Interviewer: How does a binder cover exposed hydrophobic side chains while satisfying the acidic groups beside them? That is the problem at this site on darcynin, a bacterial protein.

The target sequence is: MSTEPQTMTLFMLVRTTPAWLALAPKDRFAFFDAHIDPLLAAQPAVKLRFYDAEFYDARVSDVLVWETADQAAYRAIVEGLRETPFWDHYFHIVDIIPAIENAYADHYDAKLIGAAA

The starting nanobody is: QVQLQESGGGLVQAGGSLRLSCAASGSSISRYSLGWYRQAPGKLRELVAAISPSGNTKYADSVKGRFTISRDNAKNTVYLQMNSLKAEDTAVYYCNARRFDYRGYLSYWGQGTQVTVSS

In silico complex, binder last:
Amino acid sequence: MSTEPQTMTLFMLVRTTPAWLALAPKDRFAFFDAHIDPLLAAQPAVKLRFYDAEFYDARVSDVLVWETADQAAYRAIVEGLRETPFWDHYFHIVDIIPAIENAYADHYDAKLIGAAA
Amino acid sequence: QVQLQESGGGLVQAGGSLRLSCAASGSSISRYSLGWYRQAPGKLRELVAAISPSGNTKYADSVKGRFTISRDNAKNTVYLQMNSLKAEDTAVYYCNARRFDYRGYLSYWGQGTQVTVSS
């Protein structure tokens, strides 16, 4: 196996709270700019995508997809999030599902999965 | 989509100064948080300076008092004034623009400009 850091994807499933829903869109953006952006700015090795889920799941309103090979950077962001109203005031954290893309192919060398190719 | 192009890099003697510019096109930067990052060979990319849409600034400890980030929304440009340069400041410098909106998190990078500080 390679000694290079493994890229992981962390699917953070969240549900908005009444406190978040009561905010006007302007105040939601201001919250992200003031409290969330600085955490991301400090950790450029971590990518974040938001996905809307409220149309498809009554329990989960959004999926935050974190991607990084630097797990310490991800943990630093989460430590920061827990110190803001993001955690348990504006969003309830329903679950965090860690995953590795194509780990099977990496284990057996990618050519084994595409060997007939 | 925001396209970013850095300029102003080059070779400079230790103790000297450079001013980096990052010109944006495709969208106004007025709603974006802007940053300068650097990456030396064999090292991870690190934040050097950041400036919020409201003008609040933040600096890496290693550059405080020597570097100044500023933005000119009318010219759609962000700057990094680098004074009292040291050999350790040698790196490729990257401009970054980030924004949260109702559809998610947006982040755009320039291609970088080399800064080399001779001892």

Designer: Every structure and outcome here is predicted, not measured. Numbering runs sequentially along each chain, without an antibody scheme. Initially, the binder's CDR3 loop sets F100 against target F32 and F50, Y102 against F29, and Y105 against L40 and L48. Binder S33 and R98 engage target D37, while framework Y37 and W109 meet target P44. This design is our first reference.

Interviewer: What happens with F100->R, D101->I and Y105->V in CDR3?

Designer: Predicted binding is much weaker, and the mutant has no reliable placement. Two rings that covered target F32, F50, L40 and L48 give way to a charge and a short branch. Lost hydrophobic packing is a likely cause, though no replacement is isolated.

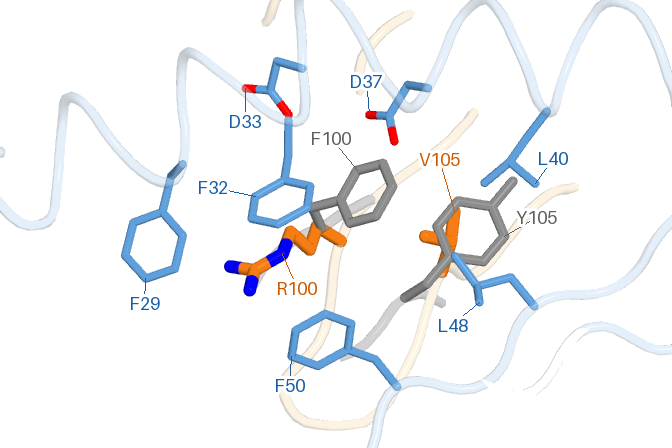
F100->R and Y105->V, with old side chains gray, new ones orange, and target residues including F32, L40 and F50 blue. Dashes in these pictures mark polar contacts in a single prediction; the text follows the consensus of the predictions, so the two can differ.

Interviewer: And D101->T alone?

Designer: Predicted binding is essentially unchanged, so the reference stays. The aspartate only grazes target F29, and threonine makes no lasting contact, suggesting that this charge contributes little.

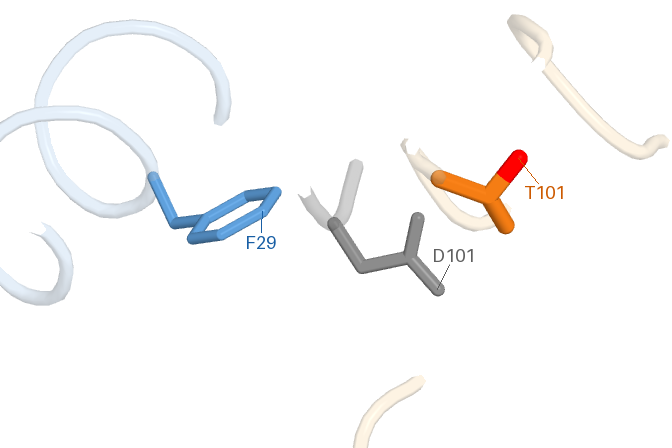
D101->T beside target F29.

Interviewer: What about P53->V in CDR2, with R98->Y and R103->N in CDR3?

Designer: They are predicted to destabilize the complex greatly, leaving its geometry uncertain. Binder P53 and R103 have only marginal contacts, but R98 forms a salt bridge with target D37 and rests on A41. Tyrosine cannot supply that charge, which may be the main cost.

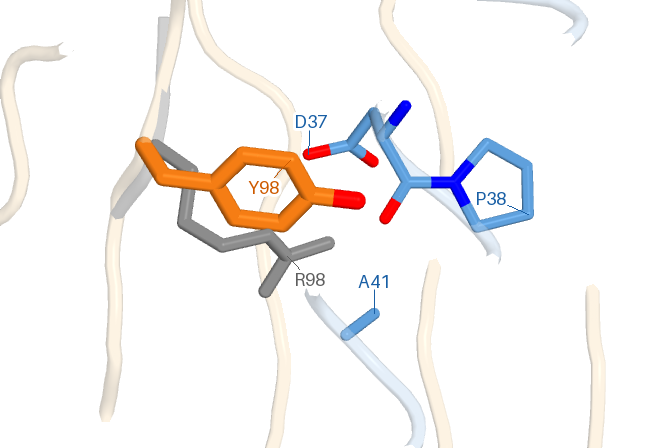
R98->Y overlaid on the reference pose, near target D37, P38 and A41.

Interviewer: How does the mutant with F100->L, Y102->R and Y105->R fare?

Designer: It is predicted to impair binding severely, and no convincing pose emerges. All three rings lie on hydrophobic target residues in the reference. A smaller leucine and two charged arginines probably cover that surface poorly.

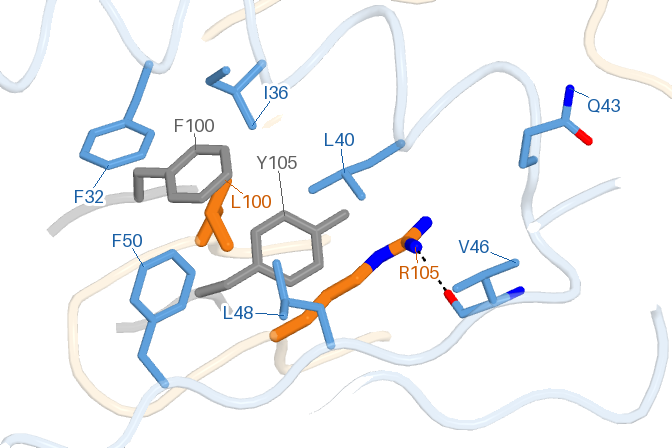
Y105->R and F100->L near target F32, L40, L48 and F50.

Interviewer: Suppose the only replacement is Y105->F.

Designer: That is expected to reduce affinity. Phenylalanine still lies against target L40 and L48, so these contacts do not explain the loss. The comparison points to a role for the tyrosine hydroxyl.

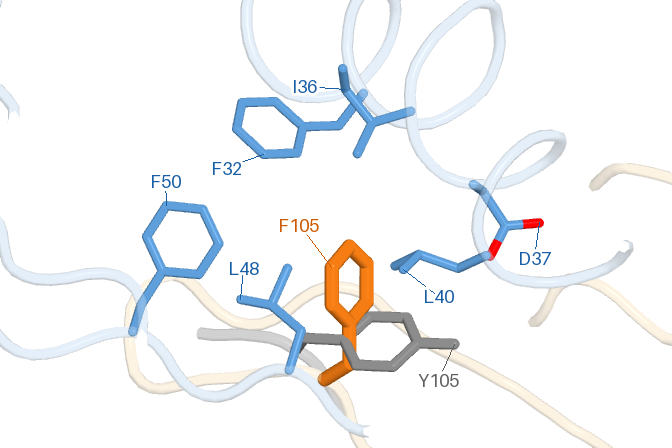
Y105->F with target D37, L40 and L48.

Interviewer: What does S33->L do in CDR1?

Designer: It is predicted to weaken binding sharply, with no dependable pose. The binder's serine hydrogen-bonds to target D37. Leucine cannot, and its nonpolar bulk may crowd the carboxylate that binder R98 also engages.

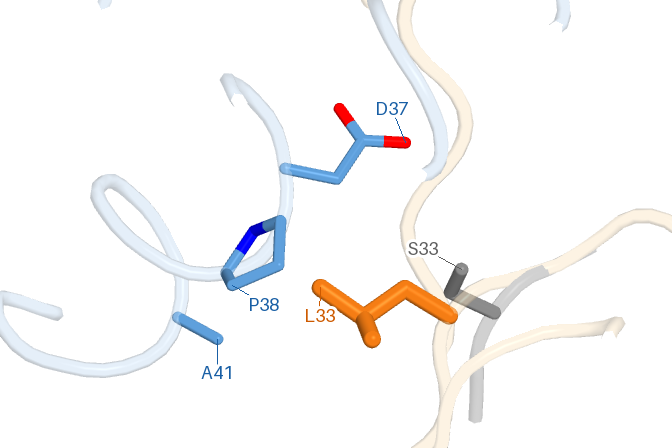
S33->L near target D37, P38 and A41.

Interviewer: And S33->Q together with F100->Y and Y102->F?

Designer: Predicted binding is far weaker, and the binder's placement becomes uncertain. Glutamine may be too long to reproduce serine's bond to target D37. Meanwhile, the ring facing target F32 and F50 gains a hydroxyl and the one facing F29 loses one. These effects cannot be separated here.

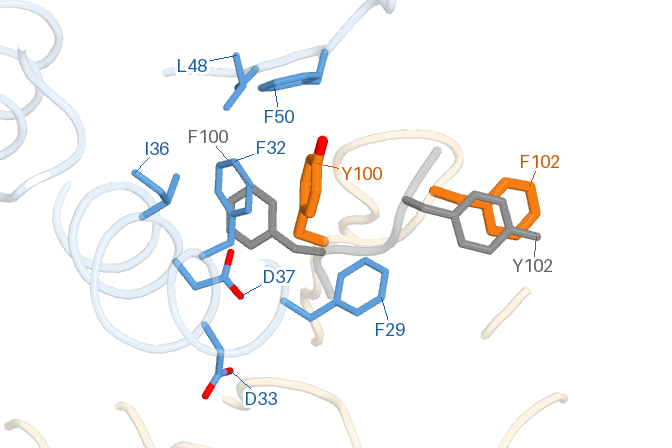
F100->Y and Y102->F near target F29, F32 and F50.

Interviewer: Consider N56->K in CDR2, with D101->L and S107->N in CDR3.

Designer: This set is predicted to destabilize the complex. Binder positions 56 and 107 make no stable contact before or after, and 101 still brushes target F29. Elsewhere, binder R103 gains salt bridges to target D52 and E54, while Y102 loses its packing against target F29. The loop may be shifting, with the new charge pairs failing to repay the cost.

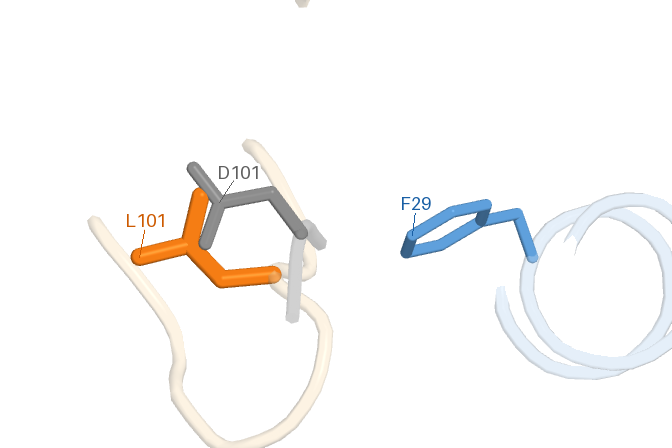
D101->L beside target F29.

Interviewer: What comes of R98->L, F100->W and D101->N?

Designer: They are expected to reduce affinity greatly, and no trustworthy pose remains. Leucine cannot keep the salt bridge to target D37, and tryptophan may be too large for the space by target F32 and F50. Either could contribute.

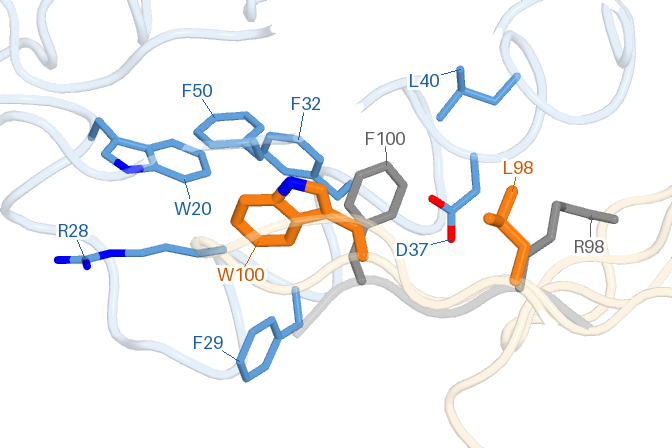
F100->W and R98->L near target F29, F32, D37 and F50.

Interviewer: How about P53->K, S54->T and K58->I, all in CDR2?

Designer: Predicted binding is stronger, and this mutant becomes the reference. Where proline only skims target D33, K53 forms a salt bridge. Binder I58 makes light contact with target P38, which the lysine did not, and position 54 stays uninvolved. The new charge pair is a plausible reason, but all three replacements go forward together.

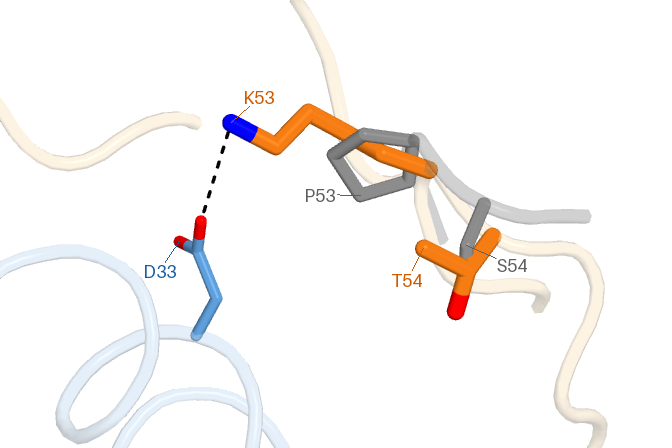
P53->K and S54->T with target D33.

Interviewer: On that reference, what do R98->K, D101->I and G104->Y do?

Designer: They are predicted to impair binding badly, without a settled pose. Lysine keeps the charge but lacks arginine's broad hydrogen-bonding group for target D37. Binder G104 sits close to target F50, where a tyrosine might not fit. The blame cannot be assigned to one replacement.

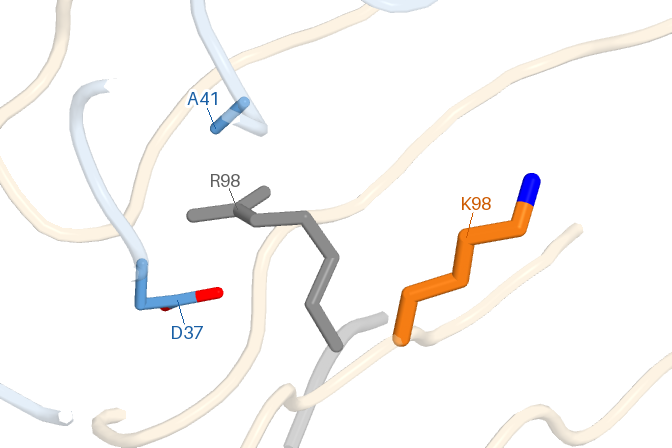
R98->K near target D37 and A41.

Interviewer: And N56->T by itself in CDR2?

Designer: It is predicted to stabilize the complex and is carried into the reference. Neither side chain holds a target contact, so the effect appears indirect. Binder R103 and Y105 gain backbone hydrogen bonds with target F50 and L48, respectively, as if CDR3 were pairing with that strand. Y105 also settles against target D37. How threonine encourages this is unclear.

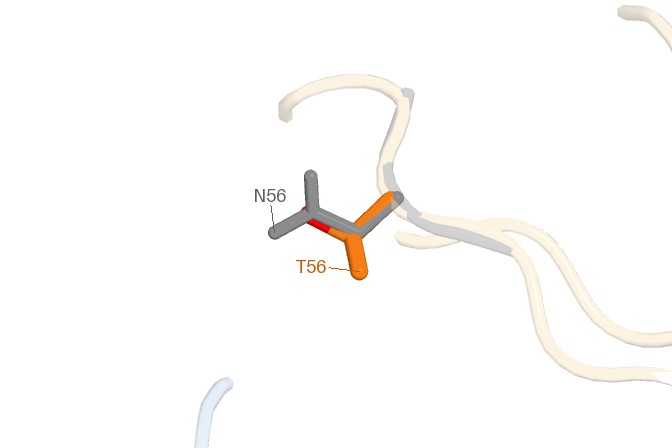
N56->T, with no target residue close enough to be drawn.

Interviewer: What follows from R98->S, D101->N and G104->L?

Designer: Much weaker predicted binding, with no clear docking arrangement. Serine cannot form the salt bridge to target D37. Binder D101 is peripheral, but G104 lies along target L48, R49 and F50, so leucine there might also disturb the neighbouring backbone bonds.

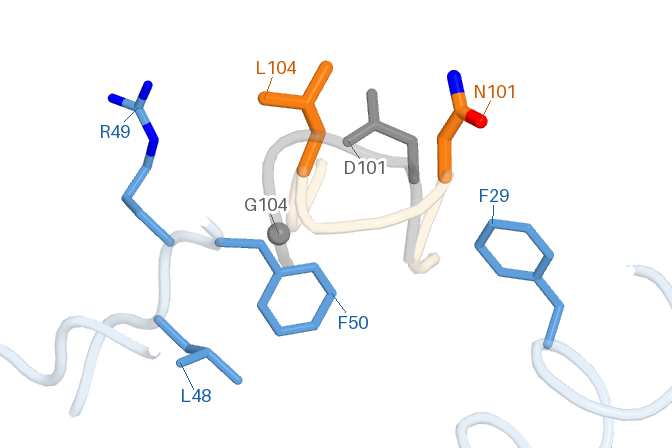
D101->N and G104->L overlaid on the reference pose, near target F29, L48, R49 and F50.

Interviewer: Take S33->G, Y102->K and Y105->D.

Designer: Together they are predicted to weaken binding greatly, and the pose is unresolved. Binder S33 and Y102 touch the target only lightly in this reference, whereas Y105 hydrogen-bonds to target D37 and covers L40. Aspartate would remove that ring and bring a negative charge near D37, a likely mismatch.

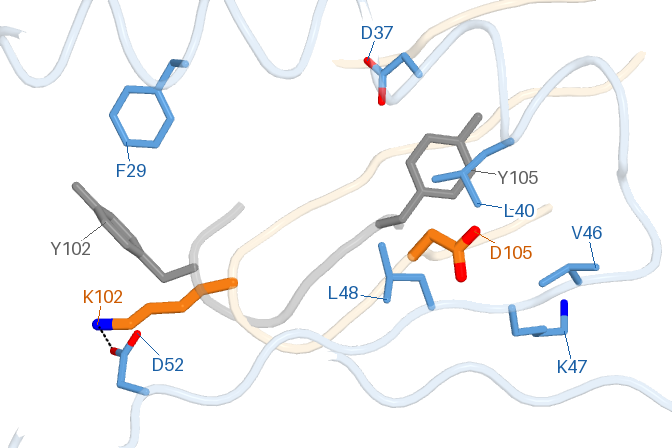
Y105->D and Y102->K near target F29, D37, L40 and L48.

Interviewer: What about R99->V, D101->T and S107->A in CDR3?

Designer: These are predicted to improve binding, and all three join the reference. Binder positions 99 and 107 still lack persistent contacts, and 101 still grazes target F29 and F50. Framework L47 gains packing against target A41. The replacements may favor a loop shape that seats the binder better, though their own contacts offer no explanation.

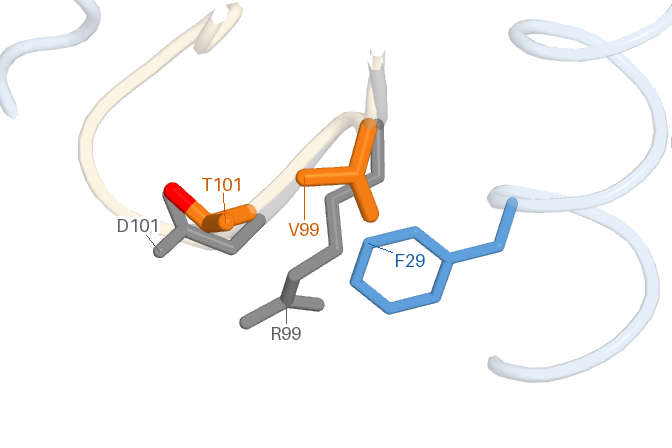
D101->T and R99->V with target F29.

Interviewer: How do I58->L, Y102->F and Y105->R compare?

Designer: Predicted binding is much weaker. Binder R105 makes a salt bridge to target D37 and keeps contact with L40, but loses tyrosine's packing and backbone bond with L48. The bond from binder R103 to target F50 goes too, as does R98's packing against target A41. Binder L58 scarcely reaches target P38, where isoleucine now fits closely, and 102 stays marginal. An added charge pair apparently cannot offset so much.

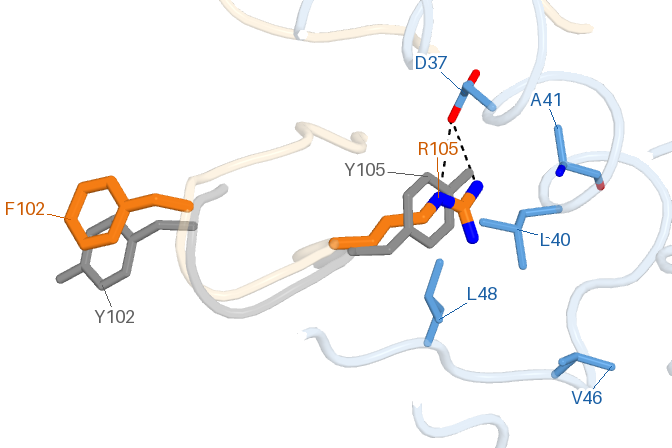
Y105->R and Y102->F near target D37, L40 and L48.

Interviewer: And F100->T, T101->F and Y105->V?

Designer: This mutant is predicted to destabilize the complex markedly. Binder T100 hydrogen-bonds to target D37 but gives up F29 and F50, although F101 picks up F29. Binder V105 still meets target L40 and L48, without tyrosine's hydrogen bonds. Despite gains elsewhere, including Y102 against target W20, the backbone bond to F50 and the packing by framework L47 and W109 disappear. The smaller side chains may seat the whole binder differently.

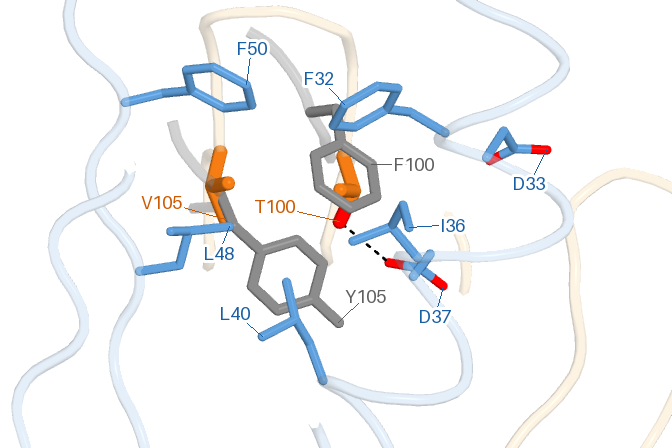
F100->T and Y105->V near target F32, D37, L40, L48 and F50.

Interviewer: What does F100->Y do alone?

Designer: It is expected to reduce affinity substantially. In the reference, F100 nestles among target F29, F32, I36, D37, L40 and F50. Tyrosine keeps only the aromatic partners, although binder S33 regains its hydrogen bond to target D37. This largely nonpolar hollow probably has no comfortable place for the hydroxyl.

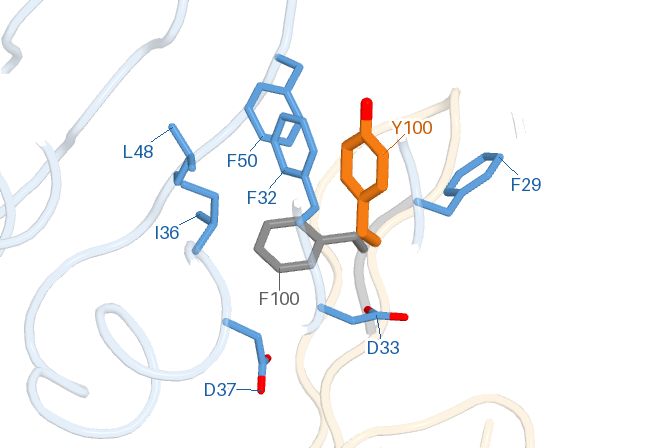
F100->Y among target F29, F32, I36, D37 and F50.

Interviewer: What happens with I58->D, T101->W and G104->Q?

Designer: They are predicted to impair binding heavily, leaving no credible pose. Aspartate puts a charge where isoleucine covers target P38. The other replacements add bulk at lightly touching positions near target F29 and the L48 to F50 strand, so crowding may contribute too.

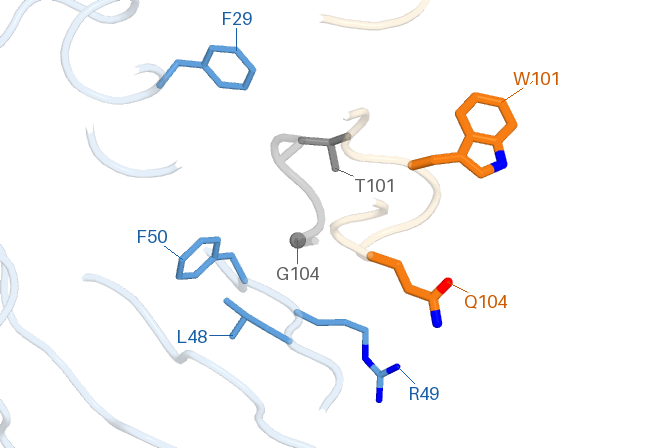
G104->Q and T101->W near target F29, L48, R49 and F50.

Interviewer: Which design is best overall?

Designer: The reference carrying P53->K, S54->T, N56->T, K58->I, R99->V, D101->T and S107->A. Its predicted binding is much stronger than the starting design's, and its interface is modelled with confidence.

Its sequence is: QVQLQESGGGLVQAGGSLRLSCAASGSSISRYSLGWYRQAPGKLRELVAAISKTGTTIYADSVKGRFTISRDNAKNTVYLQMNSLKAEDTAVYYCNARVFTYRGYLAYWGQGTQVTVSS

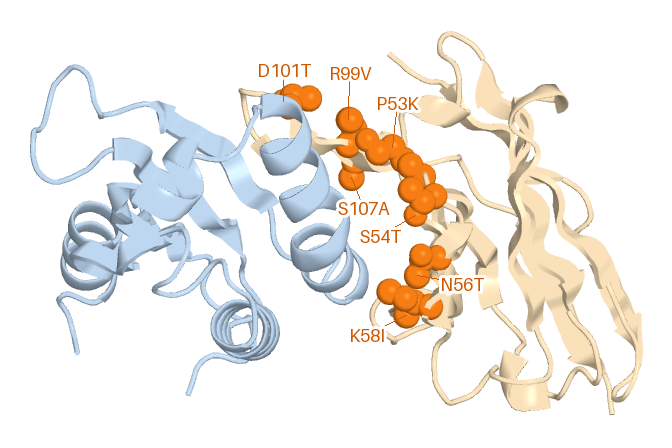
The whole final complex, with the target pale blue, the binder pale orange, and side chains that differ from the start as orange spheres.

Interviewer: So what does this target want from a binder?

Designer: The predictions favor phenylalanine at binder position 100, in the hydrophobic hollow between helix and strand, and tyrosine at 105, covering target L40 and L48 while hydrogen-bonding to D37. Single replacements suggest that these rings are not interchangeable. Alongside them, the backbone at binder 103 and 105 pairs with the target strand.

Around that core, they favor R98 and K53 opposite target D37 and D33, a small serine at binder 33, and isoleucine at 58 against target P38. Framework Y37, L47 and W109 cover the target's A41 to P44 stretch, and threonine at binder 56 seems to help indirectly.

They argue against leucine at binder 33, an added hydroxyl at 100, or a missing one at 105. With less certainty, because those replacements come in groups, they also argue against replacing R98, enlarging G104, or putting charged or small side chains in place of the two central rings.